Student: The target is a bacterial ABM domain-containing protein, and its site mixes acidic side chains, aromatic rings and loop backbone. How does a helical binder cover the rings without stranding polar groups away from water?

The target sequence is: MILRRWSGRIRGADEAEYVDYIRRTGADEYAATEGNLGYQIVVRRGADGTSEVATLSWWRDVEAIKRFAGEAYELAHYYPEDDRYLIERPETVDHYEVVEDGRQA

The starting binder is: MKVEFTREEIEQLIRLLRIFLAEAEADGVKRFLRLMLRFLEAGMDVSGPSYYRGLKVVQGNFGKSHPEFARLFARLDAKFRRAEAEEALQ

Predicted complex (target, then binder):
Amino acid sequence: MILRRWSGRIRGADEAEYVDYIRRTGADEYAATEGNLGYQIVVRRGADGTSEVATLSWWRDVEAIKRFAGEAYELAHYYPEDDRYLIERPETVDHYEVVEDGRQA
Amino acid sequence: MKVEFTREEIEQLIRLLRIFLAEAEADGVKRFLRLMLRFLEAGMDVSGPSYYRGLKVVQGNFGKSHPEFARLFARLDAKFRRAEAEEALQ
């Protein structure tokens, strides 16, 4: 099982609108991809009036991630509308092998 | 930051992305390519950093097998890196 983590930074005032945008454009694509095991959208609010927004998604294996993101799956996907929101946009997405899962079922 | 594409660059991108869409097998890649094409074909603003990051994804998936795109991407990448360097000096 692999955790795929993307993060970006937005203006705090845009938080609700941007989370809704991610849900409609990114999270629906997770659910449509065979081997996706679920996702969370998380926020950390900064004292400077900006927010870090991250998507956490779990995948069966790299082949499942490739069905979602292609062979260059470590590169982050962006769409032109993201420029309306994103102050920071990383080039790559982090991937972690899940070696211990202590979440309650 | 904004980077201007020439008419010829836009036309070349449309032609190449259509070829890649015809070749793509993964549904996520097809959906991504359709969106990239839609903005170009509709004459929408593609000059921002997010579209450029999308072109990096195209290069990562298709650049090795399509030297024409790799050469186009190298030129566009140089434009964006130059614009980024100029903005960082402000």

Tutor: We can compare substitutions in the binder step by step, each against the parent, the best design so far. Every structure and binding outcome here is a computer prediction rather than a measurement. The starting binder has no reliably modelled position on the target.

Student: How does p.Phe32Asp + p.Tyr51Asn change affinity?

Tutor: Probably lowers it. Aromatic rings in binder helices 2 and 3 give way to small polar groups, but neither design docks convincingly, so contacts cannot explain the loss.

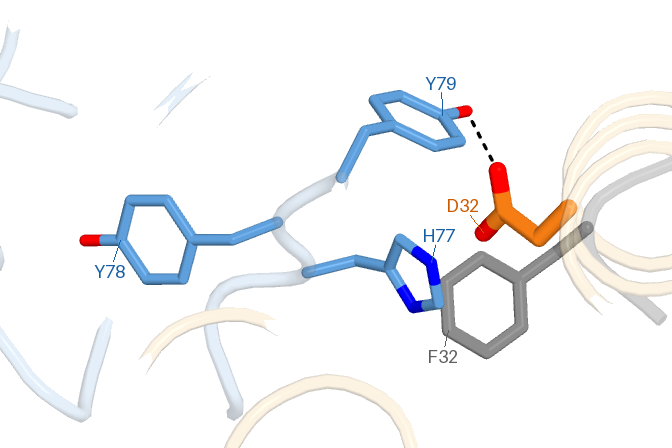
The p.Phe32Asp substitution beside target His77, Tyr78 and Tyr79, with the old side chain gray, the new one orange and target residues blue. Only one of the repeated predictions is pictured each time, with dashes for its possible hydrogen bonds; the text goes by what most predictions agree on, which may be fewer bonds.

Student: Before I order p.Gly28Ile, does it hurt binding?

Tutor: Yes, predicted binding suffers. Helix 2 gains a branched hydrocarbon side chain, yet the binder's placement remains too uncertain to suggest a cause.

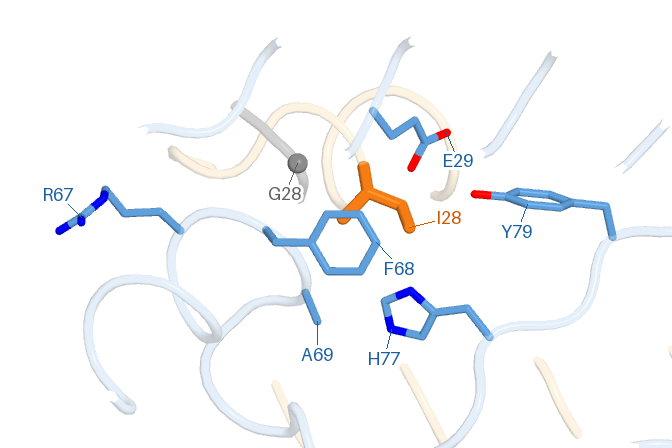
The p.Gly28Ile substitution with target Phe68, Ala69 and His77.

Student: Is p.Gly48Pro + p.Gly60Gln enhancing, neutral or detrimental?

Tutor: Detrimental, by prediction. Two flexible glycines go, from a loop and from helix 3, with no dependable contacts to interpret. The starting binder remains the parent.

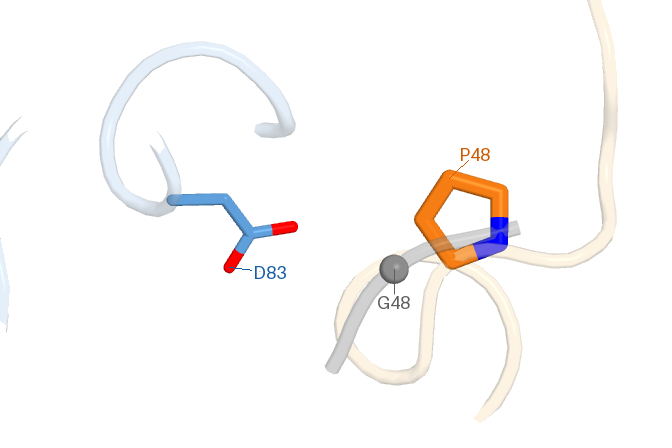
The p.Gly48Pro substitution with target Asp83.

Student: Would p.Arg53Gln tighten or loosen the grip?

Tutor: Tighten it greatly in the model, and a well-defined complex appears. From helix 3, Gln53 hydrogen-bonds to the backbone of target Ala76 and Glu91 and rests against target Tyr78 and Glu91. Its neutral amide can both donate and accept hydrogen bonds, which plausibly suits this backbone better than the longer, donor-only arginine. This becomes the parent.

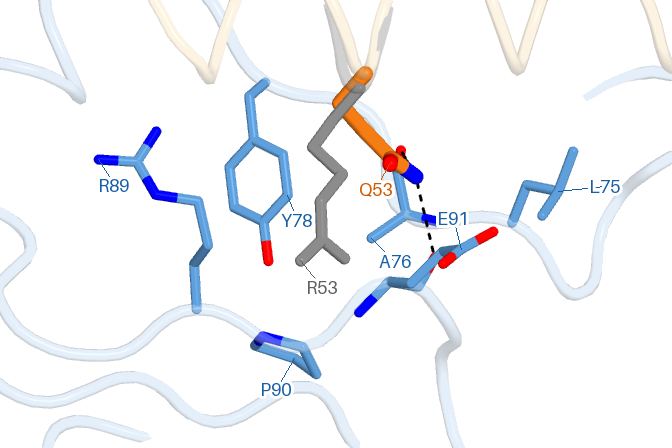
The p.Arg53Gln substitution with target Ala76, Tyr78 and Glu91.

Student: Is it correct that p.Arg31His + p.Gln53Arg outperforms the parent?

Tutor: No, it is predicted to underperform. In helix 2, Arg31 has a salt bridge to target Glu29 and a hydrogen bond to target Tyr79; histidine loses both, though it bonds to the backbone of target Thr25. Arg53 bonds to the target backbone at Arg89 and Pro90 instead of Ala76 and Glu91. Either change could be responsible.

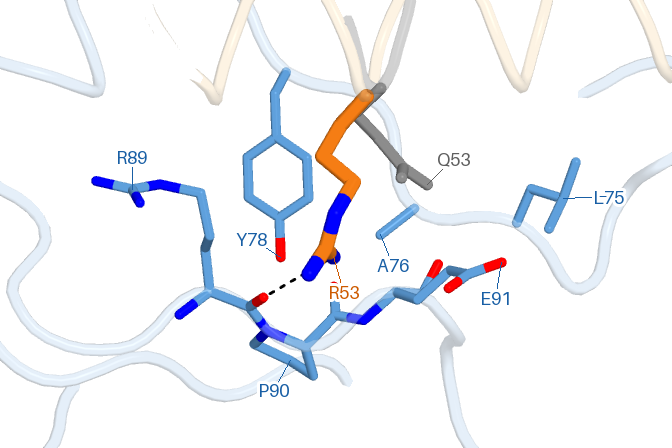
The p.Gln53Arg substitution with target Ala76, Arg89, Pro90 and Glu91.

Student: Say we engineer in p.Gln53Lys + p.Asn61Val. Gain, loss or no real change?

Tutor: A large predicted loss, with no trustworthy complex left. In the parent, Asn61 of helix 3 hydrogen-bonds to the backbone of target Glu71 and Ala72. This step therefore removes two backbone-binding amides, which may leave that helix unanchored.

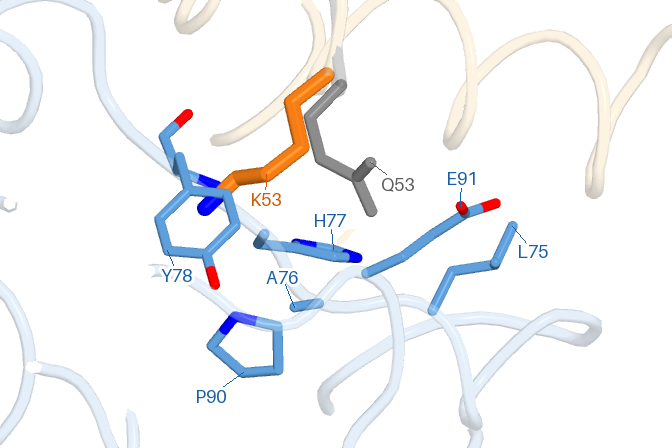
The p.Gln53Lys substitution, laid onto the parent's pose, with target Ala76, Tyr78 and Glu91.

Student: What does p.Gly28Tyr + p.Gln53Phe do to affinity?

Tutor: Probably lowers it. Where glycine only grazes the target, Tyr28 meets its Glu29, Phe68, His77 and Tyr79. Phe53 still lies against target Tyr78 but cannot make glutamine's hydrogen bonds, and binder Ser50 loses its bond to target Arg89. The extra packing apparently does not repay these polar losses.

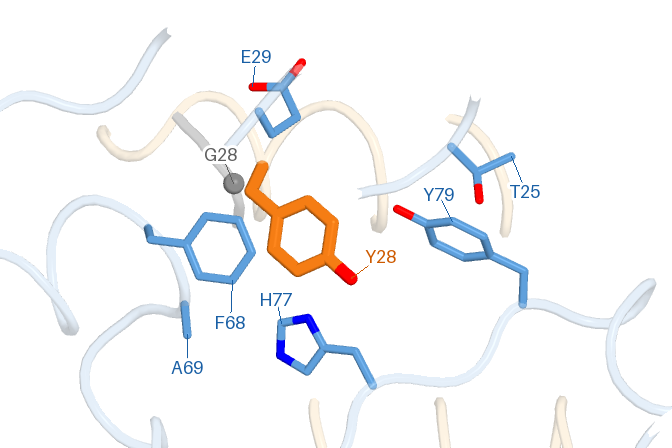
The p.Gly28Tyr substitution with target Glu29, Phe68, His77 and Tyr79.

Student: Before p.Arg31Lys + p.Lys56Leu goes on the order sheet, does it hurt?

Tutor: Yes, computed binding suffers badly, and the docking becomes uncertain. Leucine cannot keep the salt bridge from Lys56, in helix 3, to target Glu91. Lys31 stays positive but may not span target Glu29 and Tyr79 as arginine does. Their separate costs are unknown.

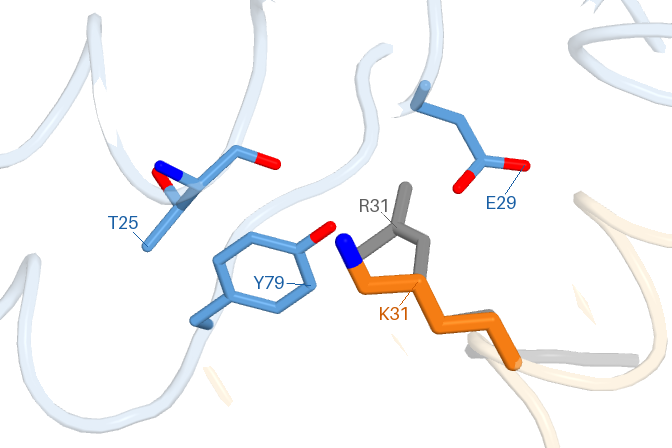
The p.Arg31Lys substitution, laid onto the parent's pose, with target Thr25, Glu29 and Tyr79.

Student: How would you classify p.Asp27Pro + p.Phe39Tyr?

Tutor: Enhancing, by prediction, and both carry forward. The backbone hydrogen bond with target Arg67 shifts from binder residue 27 to Gly28, while Tyr39 sits against target Pro80 just as phenylalanine does. Binder Phe32 and Ser50 gain contact with target His77 and Tyr78, respectively. Proline may steady the beginning of helix 2, but neither substitution is tested alone.

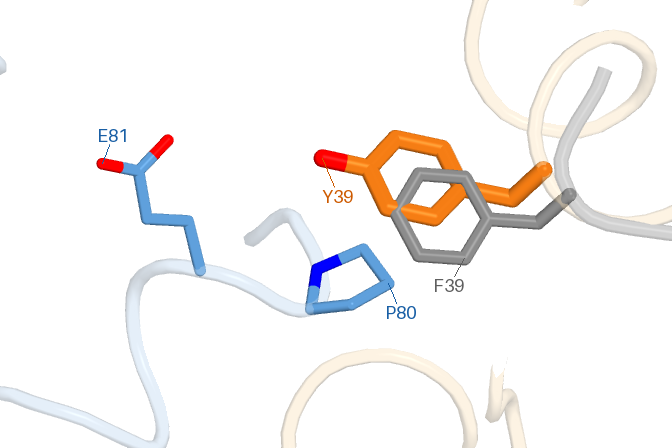
The p.Phe39Tyr substitution with target Pro80 and Glu81.

Student: Would p.Val57Phe + p.Asn61Ile tighten or loosen the hold?

Tutor: Loosen it sharply in the model, leaving no credible placement. Val57 in helix 3 fits against target Leu75 and His77, where a ring may be too bulky. Isoleucine cannot reproduce the bond from Asn61 to the backbone of target Glu71. Both steps that make position 61 hydrophobic fare badly, though each includes another substitution.

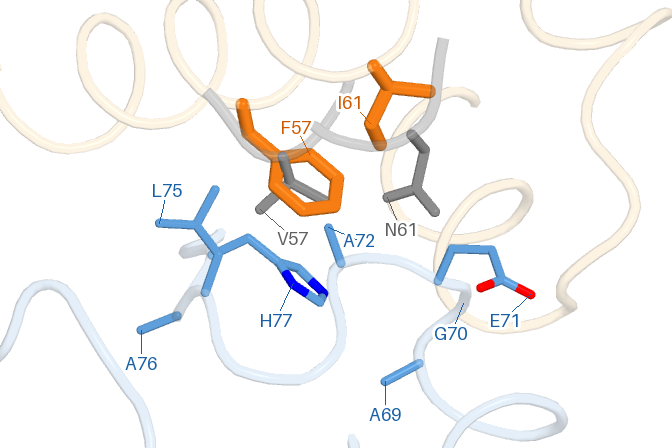
The p.Val57Phe + p.Asn61Ile substitutions with target Glu71, Leu75 and His77.

Student: Is it fair to say p.Ser50Met beats the parent?

Tutor: No, it is expected to bind less well. Ser50, early in helix 3, hydrogen-bonds to target Asp83 and Arg89 through its hydroxyl, and to Asp83 through its backbone. Methionine touches both residues but makes none of these bonds, probably a poor exchange beside charged groups.

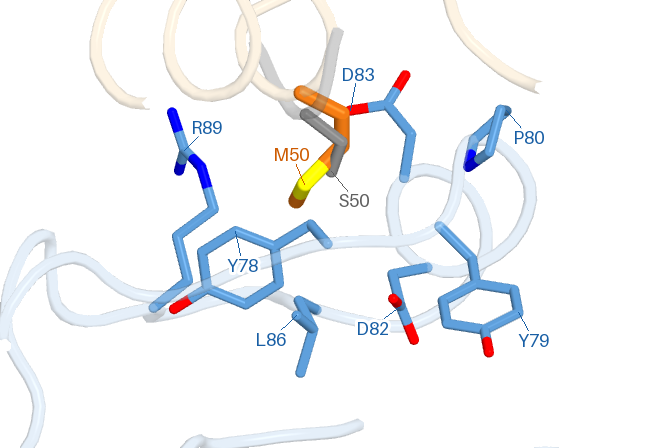
The p.Ser50Met substitution with target Tyr78, Asp83 and Arg89.

Student: Suppose we build in p.Phe32Gly + p.Leu35Glu. Gain, loss or neither?

Tutor: A predicted gain, giving a new parent. Gly32 gives up the ring's packing against target His77 and Tyr79, while Glu35 keeps leucine's contact with Tyr79. Nearby in helix 2, Pro27 reaches target Phe68, and Gly28 moves its backbone bond from target Arg67 to Phe68. Less bulk may let the helix settle differently, but the contacts do not clearly explain the gain.

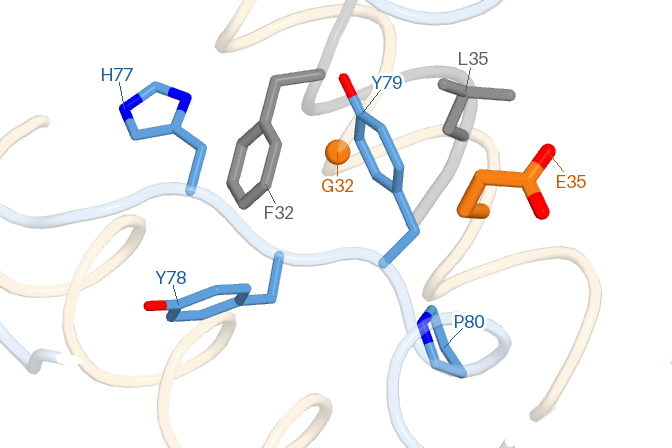
The p.Phe32Gly + p.Leu35Glu substitutions with target His77 and Tyr79.

Student: How does p.Arg31His + p.Pro49Trp affect affinity?

Tutor: Probably lowers it. His31 still touches target Tyr79 but loses arginine's salt bridge to target Glu29 and its bond to the backbone of target Thr25. At the start of helix 3, Pro49 rests on target Asp83 and Arg89; tryptophan spreads over target Tyr78, Arg89 and Glu91, and binder Ser50 loses its bond to Arg89. Either disturbance might account for it.

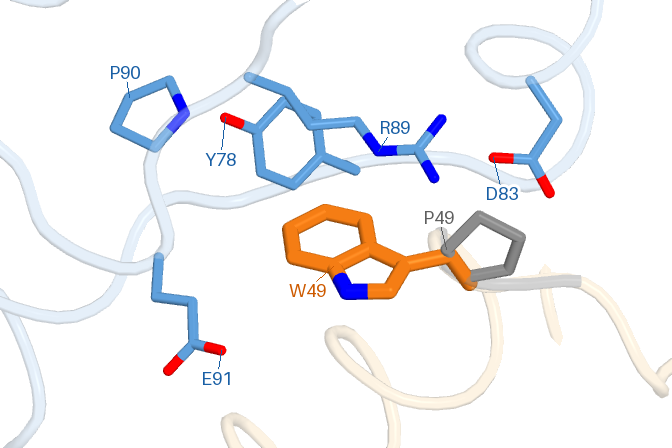
The p.Pro49Trp substitution with target Tyr78, Asp83, Arg89 and Glu91.

Student: If I order p.Gly28Ile + p.Ala74Arg, will binding suffer?

Tutor: No, the pair is predicted to help, and it joins the parent. Ile28 keeps the backbone bond with target Phe68, nestles against target Phe68, Ala69 and His77, and bonds to His77 through its own backbone. Binder Arg31 loses its salt bridge, so that link seems dispensable.

Position 74, in helix 4, makes no lasting target contact before or after. That points toward Ile28, without excluding a role for Arg74. The same isoleucine fares worse in the starting binder, so its value may depend on an interface already being in place.

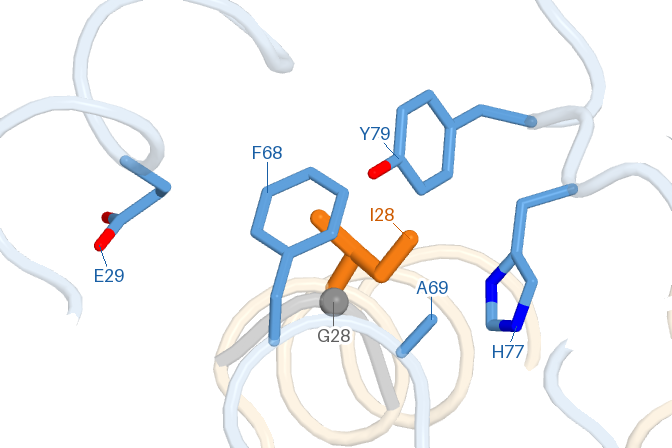
The p.Gly28Ile substitution with target Phe68, Ala69 and His77.

Student: Classify p.Ser50Asn: enhancing, neutral or detrimental?

Tutor: Detrimental, as modelled. Asparagine keeps side-chain bonds to target Asp83 and Arg89 and adds one to the backbone of target Tyr79. However, serine's backbone bond to Asp83 and its contact with target Pro80 disappear. Polarity alone seems insufficient here; small size probably matters too.

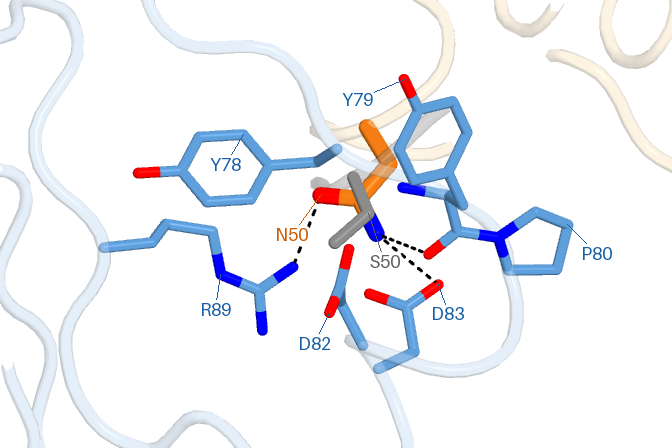
The p.Ser50Asn substitution with target Tyr79, Pro80, Asp83 and Arg89.

Student: Would p.Arg31Tyr + p.Ser50Val make the grip tighter or looser?

Tutor: Looser, according to the prediction. Tyr31 preserves arginine's contacts with target Thr25 and Tyr79. Val50 forfeits the hydrogen bonds to target Asp83 and Arg89, and its neighbours Pro49 and Tyr51 lose touch with target Asp83 and Pro80, respectively. Valine is the likelier cause, given the other results at position 50.

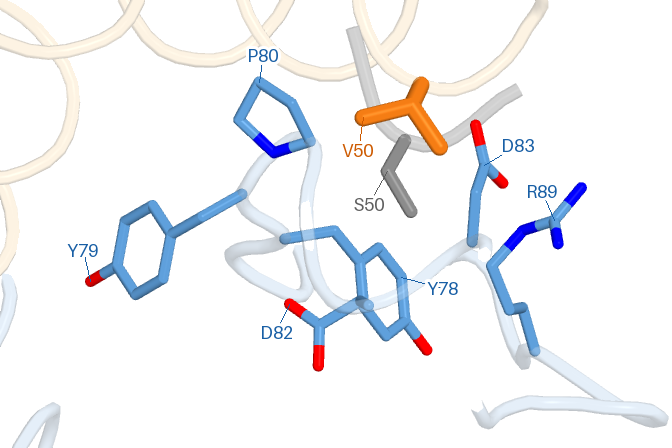
The p.Ser50Val substitution with target Pro80, Asp83 and Arg89.

Student: Does p.Gln53Met + p.Lys56Gly outperform the parent?

Tutor: No, it underperforms in the model. Met53 lies against target Tyr78, Arg89 and Glu91 without glutamine's bonds to the backbone. Gly56 gives up the salt bridge to target Glu91, and binder Val57 parts from target Leu75. Again, nonpolar contact appears not to replace polar pairing.

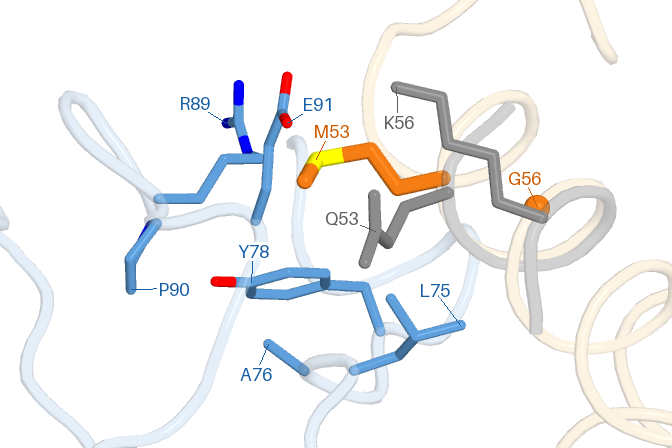
The p.Gln53Met + p.Lys56Gly substitutions with target Leu75, Ala76, Tyr78 and Glu91.

Student: Say we introduce p.Ser50Phe + p.Gln53Thr. Gain, loss or no real change?

Tutor: A predicted loss. Phe50 retains its backbone bond to target Asp83 and covers target Tyr78, Tyr79 and Pro80, but has no hydroxyl for the charged pair. Thr53 touches target Tyr78 yet loses the bonds to target Ala76 and Glu91, perhaps because it is too short.

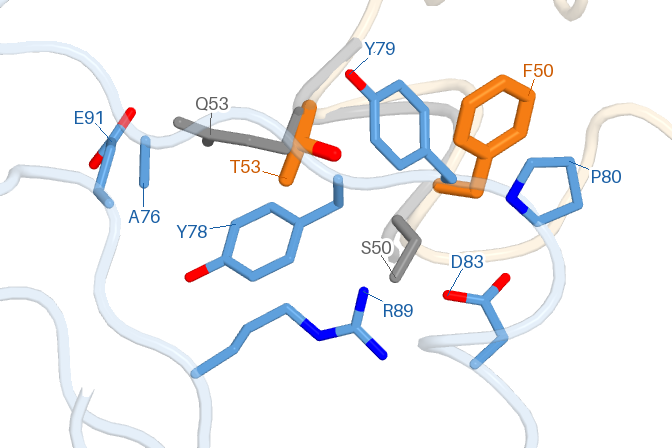
The p.Ser50Phe + p.Gln53Thr substitutions with target Ala76, Tyr78, Asp83 and Glu91.

Student: Which design ranks highest overall?

Tutor: The one carrying p.Asp27Pro + p.Gly28Ile + p.Phe32Gly + p.Leu35Glu + p.Phe39Tyr + p.Arg53Gln + p.Ala74Arg. Its interface is modelled with confidence, and its predicted binding is far better than the starting binder's.

Its sequence is: MKVEFTREEIEQLIRLLRIFLAEAEAPIVKRGLREMLRYLEAGMDVSGPSYYQGLKVVQGNFGKSHPEFARLFRRLDAKFRRAEAEEALQ

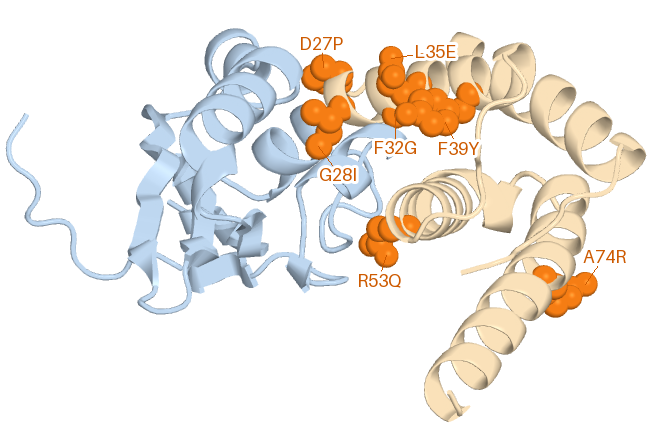
The whole final complex, with the target pale blue, the binder pale orange and side chains that differ from the start as orange spheres.

Student: So what does this target want from a binder?

Tutor: The predictions favor well-fitted polar groups along binder helix 3. The clearest cases are glutamine at 53, for the backbone of target Ala76 and Glu91, and a small serine at 50, for target Asp83 and Arg89. Paired substitutions give less direct support for keeping Pro49, Lys56 opposite target Glu91, a compact Val57 against target Leu75 and His77, and Asn61 for the backbone of target Glu71 and Ala72.

On helix 2, they favor close packing: Pro27 and Ile28 by target Phe68, Arg31 and Glu35 against target Tyr79 with glycine at 32, and Tyr39 on target Pro80. Those substitutions arrive in pairs, so their individual worth is uncertain.

They disfavor enlarging Ser50, putting a positive charge at 53, and trading the polar anchors of helix 3 for hydrophobic side chains, even ones that touch more of the target.